# Stepwise replacements in a nanobody against a DUF2190 family protein

The target was a DUF2190 family protein from Pseudomonadaceae.

Target sequence: MSAQASKTREGEVLPIVSPGASRGKSALIQGTAFTSDVIQGEALYIFCQSLIHLAEGNTVSDTDAPIDARGGCYLNANRGRQVSVKLLAGEEPATVWIHEVR

Starting nanobody, numbered sequentially along the chain: EVQLVESGGGLVQPGGSLRLSCAASDYILRVSWPGWYRQAPGKGREFVAAIFSRGRTAYADSVKGRFTISRDNSKNTVYLQMNSLRAEDTAVYYCAAKSWIGLWHVYWGQGTQVTVSS

The two are predicted to dock like this:
């Protein structure tokens, strides 16, 4: 299959994703971090309507590179590791979903 | 291979301004979230600014209101306008591009030195 059917308001065509097992879901608020379950595969699909900092491991800080996962974001992942996320300063509270990719 | 080349660093007095440039070897800046990072002596590399989809920008709290990130797609270049520079802004500044598709990697430039001293 080609790109995901849905588009952002800017007309970007999202990649096709086949979500696998959930590795976490959390309602993020300012100042808190969330750490995924242990990754069993080699790729993640992440969705969040707010900008988030993301790091491999069980800690994340405001100095980690932020990602824009509003249309979904694919990341390679290391089996046996975790990822941690937190809102960028000033971002609205939002739920993050973290899934493996089939 | 993706190549990012920074320029525009130098020595400047406190309160001064510099404009950094990051030229990319191809389209990477259009399929990524380009950004600027810096590393002061004896410290880890830290996030400074990034551009996201639809031109949304984000800044580290320490630089908000003083630094502005921008992009010129016709020149395949990303800029960092740095105003009201302070001694604590002294660092090597790196351009980086984080792809929103595929790999977990961040592509880095070689860095450009910014020194703020009287």
């Amino acid at each position: 299959m080609s790109a995901q059917a849905s588009k952002t308001r800017e007309g970007e065509v999202l990649p096709i994703v086949s979500p696998g097992a959930s590795r976490g879901k959390s309602a993020l608020i300012q100042g808190t971090a969330f750490t995924s379950d242990v990754i069993q595969g080699e790729a993640l699909y992440i969705f969040c309507q707010s900008l988030i900092h993301l790091a491999e491991g069980n800690t994340v800080s405001d100095t980690d590179a932020p990602i824009d996962a509003r249309g979904g974001c694919y990341l390679n992942a290391n089996r046996g590791r975790q990822v941690s996320v937190k809102l960028l300063a000033g971002e609205e509270p939002a739920t993050v979903w973290i899934h493996e990719v089939r | 291979e993706v190549q990012l080349v920074e320029s525009g660093g130098g020595l400047v007095q406190p309160g001064g301004s510099l404009r950094l440039s990051c030229a990319a070897s191809d389209y990477i800046l259009r399929v990524s979230w380009p950004g600027w990072y810096r590393q002061a002596p004896g410290k880890g590399r830290e996030f400074v600014a990034a551009i996201f989809s639809r031109g949304r920008t984000a800044y580290a709290d320490s630089v908000k209101g003083r630094f502005t990130i921008s992009r010129d797609n016709s020149k395949n270049t990303v800029y960092l306008q740095m105003n009201s520079l302070r001694a604590e802004d002294t660092a090597v500044y790196y351009c980086a591009a984080k792809s929103w598709i595929g790999l977990w990697h961040v592509y880095w430039g070689q860095g450009t030195q910014v020194t703020v001293s009287s």

All structures and changes in binding were predicted by computation, and none was confirmed by measurement.

## Step 1: R56Y+A58P+L103V

Predicted affinity for the R56Y+A58P+L103V variant went down. The replacements removed a charge and added a proline in CDR2, and shortened a CDR3 side chain. Neither the start nor the variant could be placed reliably on the target, so contacts offered no explanation.

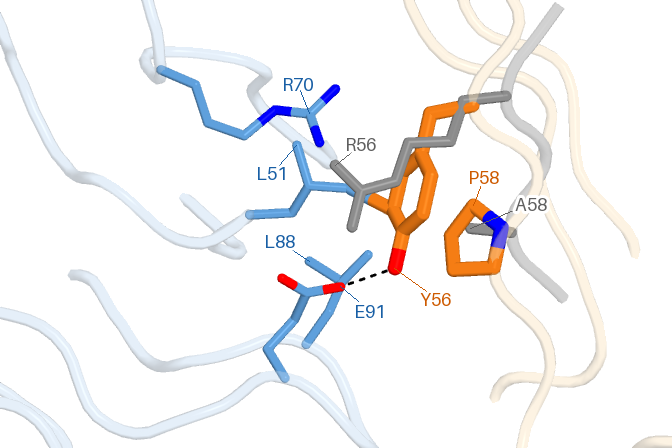
R56Y and A58P with target Leu51, Arg70, Leu88 and Glu91, showing old side chains in gray, new ones in orange and target residues in blue. Only one of the repeated predictions is pictured each time, with dashes for its possible hydrogen bonds; the text counts only contacts that most of the models share.

## Step 2: W33S

With W33S, predicted binding deteriorated relative to the running best, still the starting design. A large aromatic residue in CDR1 became small and polar. Lost packing surface was a possible cause, but both poses were uncertain.

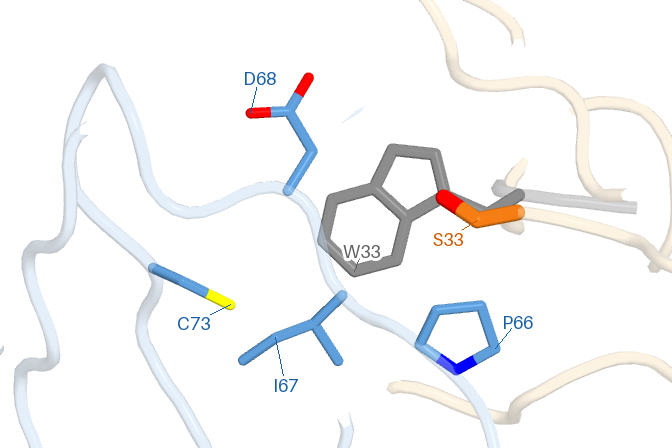
W33S with target Pro66, Ile67, Asp68 and Cys73.

## Step 3: L103I

Binding was modelled for L103I, and the replacement hurt it. Isoleucine kept this CDR3 position hydrophobic but branched closer to the backbone. Shape may therefore have mattered, although no dependable pose showed how.

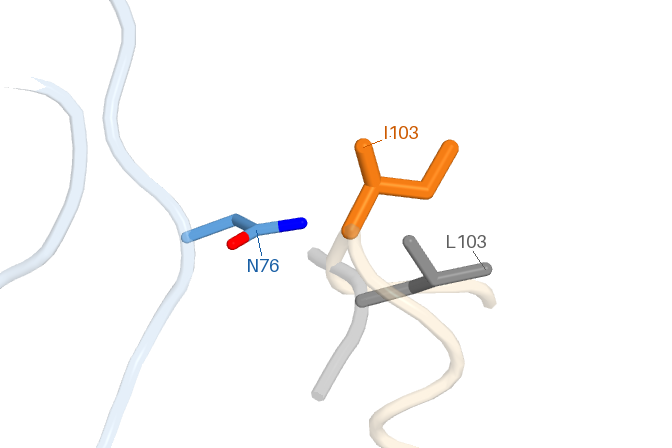
L103I with target Asn76.

## Step 4: S99R

Predicted affinity for the S99R variant fell. A small CDR3 side chain became long and positively charged, and the binder's placement stayed unresolved, leaving the decline unexplained. The start remained the running best.

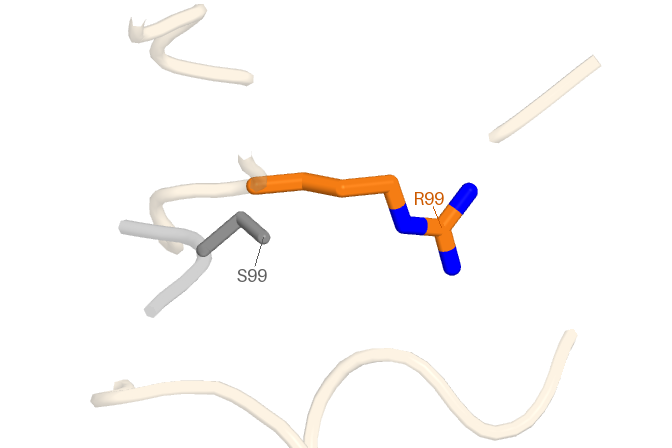
S99R, with the old binder laid onto the new pose and no target residue close enough to draw.

## Step 5: W100P+I101L+V106R

With W100P+I101L+V106R, predicted binding improved greatly, and the variant became the running best. A well-defined pose emerged, in which binder Arg106 hydrogen-bonded to the backbone of target Pro66, something a valine side chain cannot do.

The other new CDR3 residues, Pro100 and Leu101, made no lasting target contact. Proline may have restrained the loop in a useful shape, but the replacements arrived together, so none could be credited alone.

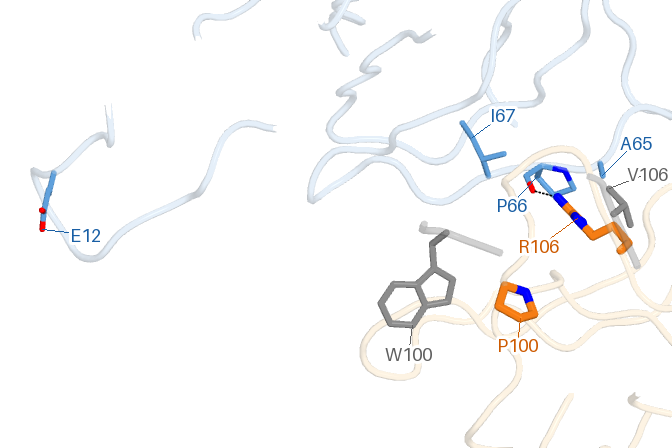
V106R and W100P with target Glu12, Ala65, Pro66 and Ile67.

## Step 6: W33A

Binding was computed for W33A, which hurt it severely. In the running best, Trp33 of CDR1 lay against target Ile67, Asp68 and Cys73. With alanine the pose became uncertain, suggesting that the broad indole ring was an anchor that a methyl group could not replace.

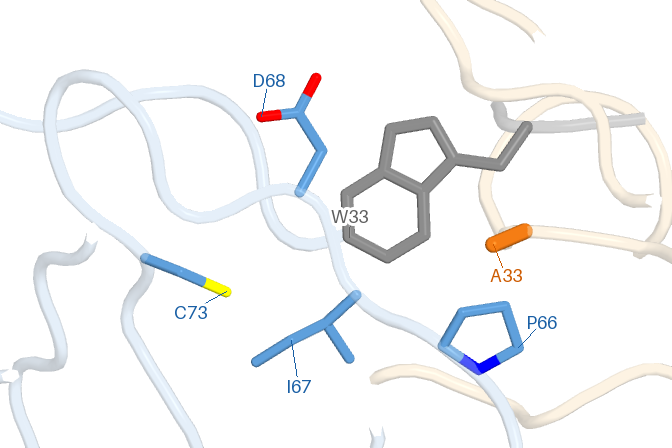
W33A with target Pro66, Ile67, Asp68 and Cys73.

## Step 7: R54K+R56E+L103V

Predicted affinity for the R54K+R56E+L103V variant dropped sharply, and no reliable pose remained. Binder Arg54 and Arg56 had both sat near the like charge of target Arg70. However, Arg56 had also packed against target Leu51 and Arg70 and formed a salt bridge with Glu91, which a glutamate would be expected to repel.

In CDR3, Leu103 had covered target Ile67, Cys73 and Leu75, perhaps beyond valine's reach. The individual effects could not be separated.

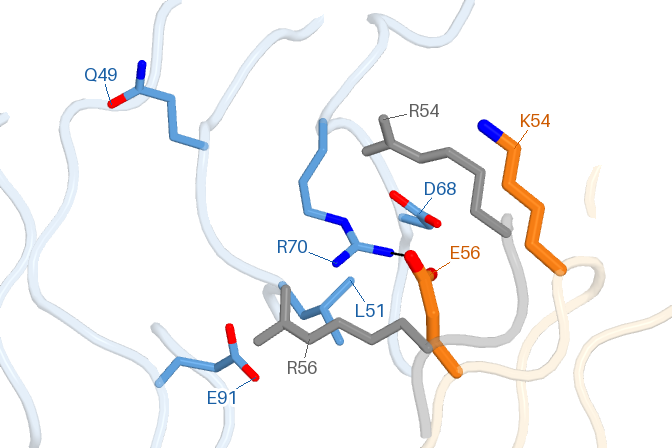
R56E and R54K with target Gln49, Leu51, Asp68, Arg70 and Glu91.

## Step 8: F52Y+S53N+A58M

With F52Y+S53N+A58M, modelled binding deteriorated greatly, and the pose was no longer trustworthy. In CDR2, Phe52 had rested on target Leu51, Pro66, Ile67 and Asp68, while Ser53 had hydrogen-bonded to target Asp68 and Arg70. Binder Ala58 had only grazed target Leu51 and Leu88. Every replacement added bulk, so crowding was plausible, though none could be singled out.

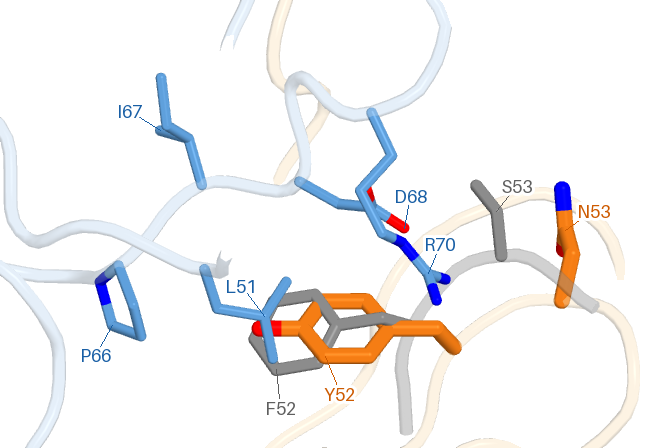
F52Y and S53N, laid onto the earlier design's pose, with target Leu51, Pro66, Ile67, Asp68 and Arg70.

## Step 9: R54S

Binding was evaluated for R54S, which was predicted to hurt it badly. Serine removed the like-charge pairing with target Arg70 and made no stable contact itself. Next door, binder Ser53 lost its hydrogen bonds to target Asp68. Framework Phe47 left target Leu88 and gained a backbone hydrogen bond with target Thr63.

Arg54 may thus have supported the arrangement of CDR2, in a way that outweighed its apparent charge repulsion.

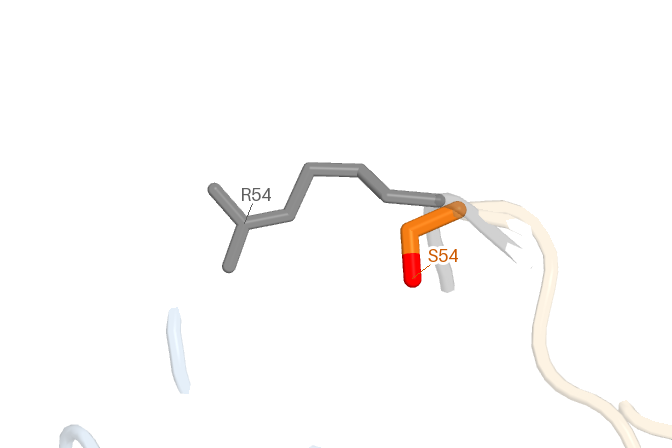
R54S, with the old binder laid onto the new pose and no target residue near enough to show.

## Step 10: W104L

Predicted affinity for the W104L variant went up, and it became the running best. In CDR3, Trp104 had contacted target Leu54, Ala55, Glu56, Leu75 and Val83 and hydrogen-bonded to the backbone of Asn76. Leucine kept only the packing against target Leu54 and Leu75, and binder Trp33 lost touch with target Cys73.

Losing contacts did not explain the gain. Possibly the compact aliphatic side chain fitted against the target's leucines with less strain.

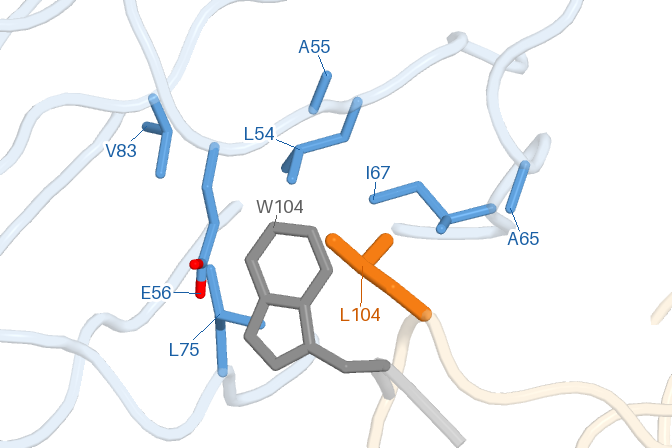
W104L with target Leu54, Ala55, Glu56, Ala65, Ile67, Leu75 and Val83.

## Step 11: W33V+F52W+L104H

With W33V+F52W+L104H, computed binding deteriorated steeply, and the binder lacked a credible placement. All three positions had supplied packing: Trp33 against target Ile67 and Asp68, Phe52 against target Leu51, Pro66 and Asp68, and Leu104 against target Leu54 and Leu75. Shrinking the first, enlarging the second or making the third polar could each have contributed.

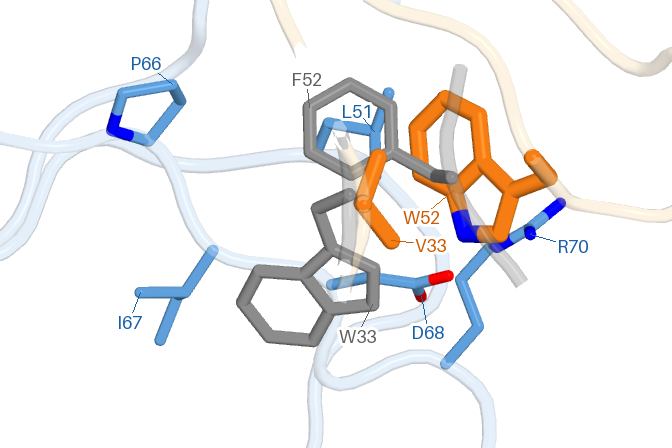
F52W and W33V, laid onto the earlier design's pose, with target Leu51, Pro66, Ile67, Asp68 and Arg70.

## Step 12: A58G

Binding was modelled for A58G, which helped it and was carried into the running best. In CDR2, Ala58 had brushed target Leu51, Leu88 and Glu91, whereas glycine brushed only the leucines. These faint contacts did not account for the improvement. Extra room or backbone freedom may have let neighboring residues settle better.

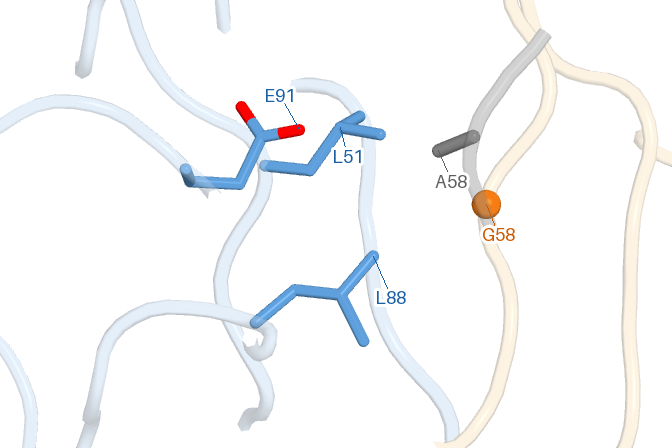
A58G with target Leu51, Leu88 and Glu91.

## Step 13: K98L

Predicted affinity for the K98L variant fell far below that of the running best. Neither residue at this CDR3 position held a steady target contact. Further along the loop, however, Leu103 traded target Cys73 for Leu54, and binder Leu104 lost target Leu75. Lys98 therefore seemed to help position the loop's hydrophobic side chains.

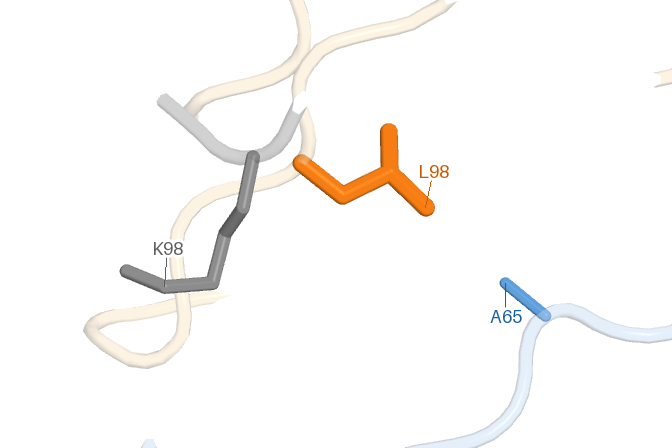
K98L with target Ala65.

## Step 14: P34V

With P34V, predicted binding deteriorated greatly relative to the running best. Neither proline nor valine at this CDR1 site engaged the target consistently, but adjacent Trp33 slid from target Ile67 and Asp68 to Pro66. Framework Tyr37 left target Ala65 to pack against Thr63 and hydrogen-bond to the Asp64 backbone. Proline's rigidity had probably helped aim the tryptophan.

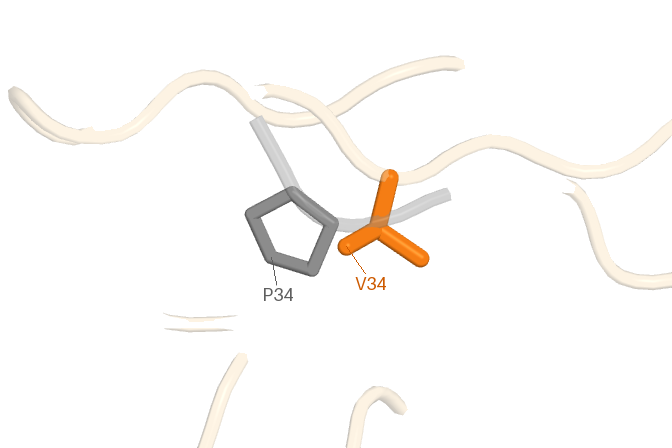
P34V, with no target residue close enough to draw.

## Step 15: W33S+K98E+G102N

Binding was computed for W33S+K98E+G102N, which hurt it heavily and shifted the pose. Where binder Trp33 had covered target Ile67 and Asp68, Ser33 merely skimmed Pro66. In CDR3, the charge-reversed Glu98 also skimmed target Pro66, while position 102 remained without a steady partner.

The framework rearranged too: Tyr37 and Arg45 met target Thr63 in place of binder Glu46 and Phe47. W33S had been unfavorable alone in the starting design, but its share here was unknown.

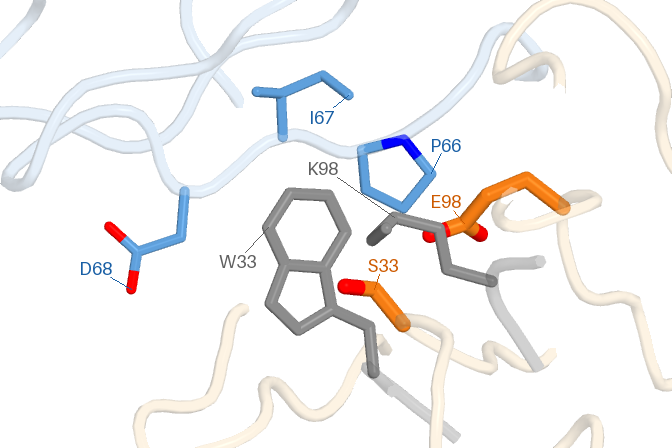
W33S and K98E with target Pro66, Ile67 and Asp68.

## Step 16: L104P

Predicted affinity for the L104P variant went down sharply. Binder Leu104 had nestled against target Leu54 and Leu75, and proline held neither. Taken with W104L, this suggested that the position could spare a large ring but still needed hydrophobic reach. Proline may also have distorted CDR3.

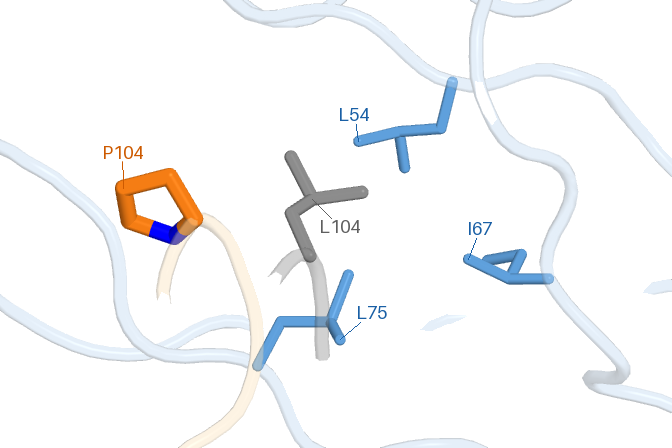
L104P with target Leu54, Ile67 and Leu75.

## Step 17: L29S

With L29S, predicted binding persisted essentially unchanged, and the replacement was not kept. Neither leucine nor serine at this CDR1 position made sustained contact with the target, consistent with its tolerance of a smaller, polar side chain.

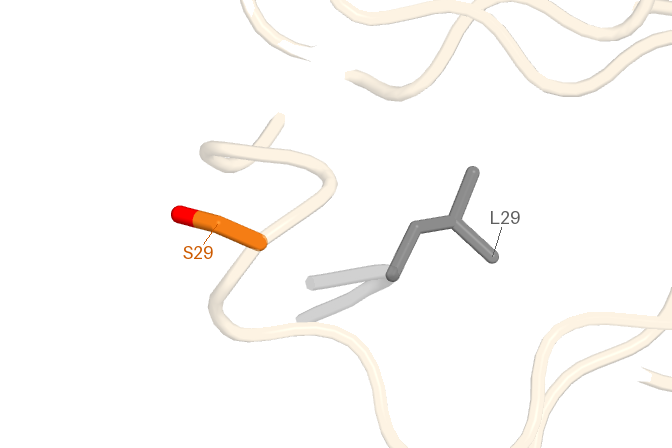
L29S, with the old binder laid onto the new pose and no target residue within drawing range.

## Step 18: R30S

Binding was modelled for R30S, which neither helped nor hurt appreciably, so the running best stood. This CDR1 position had no regular target partner before or after, and its positive charge appeared dispensable.

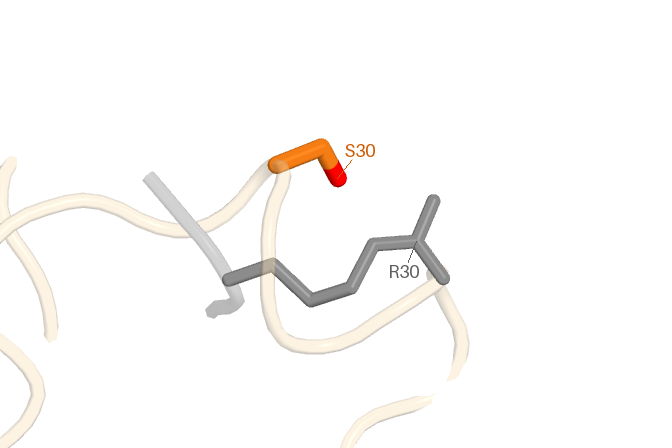
R30S, with no target residue near enough to show.

## The final design

The best design overall carried A58G+W100P+I101L+W104L+V106R, gathered in steps 5, 10 and 12. It was predicted to bind far better than the start, through a confidently modelled interface.

Final sequence: EVQLVESGGGLVQPGGSLRLSCAASDYILRVSWPGWYRQAPGKGREFVAAIFSRGRTGYADSVKGRFTISRDNSKNTVYLQMNSLRAEDTAVYYCAAKSPLGLLHRYWGQGTQVTVSS

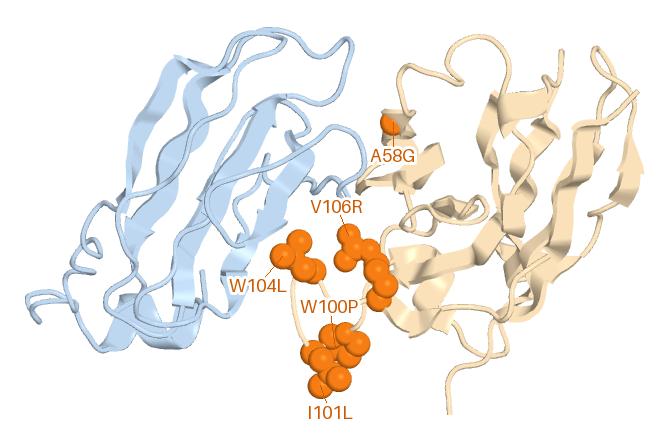
The whole final complex, with the target in pale blue, the binder in pale orange and side chains that differ from the start as orange spheres.

## What this target wanted from a binder

The predictions favored aromatic packing on the target loop from Pro66 to Asp68, supplied by binder Trp33 and Phe52. They also favored leucines at binder positions 103 and 104, covering the hydrophobic patch of target Leu54, Ile67, Cys73 and Leu75. At 104, leucine outperformed both tryptophan and proline.

In CDR2, the preferred arrangement had Ser53 hydrogen-bonding through its backbone to target Asp68 and Arg70, Arg56 pairing with target Glu91, and glycine at 58. The framework extended the interface: Tyr37 met target Ala65, Glu46 and Phe47 met target Thr63, and Asp61 and Lys64 met target Ala89. Binder Phe47 also lay against target Pro66 and Leu88.

The models further favored keeping binder Pro34, Arg54 and Lys98, probably for their support of contacting residues. Pro100, Leu101 and Arg106 were supported only as a set, and the Arg106 hydrogen bond was not among the final contacts. Binder positions 29 and 30 each tolerated serine.

By these predictions, the clearest things to avoid were shrinking binder Trp33, putting proline at 104, and removing Arg54 merely because it sat near a like charge. Isoleucine at 103 was unfavorable in the starting design. Valine at 103, an acid at 56, histidine at 104 and extra bulk at 52, 53 or 58 were also suspect, but were tried only in combinations.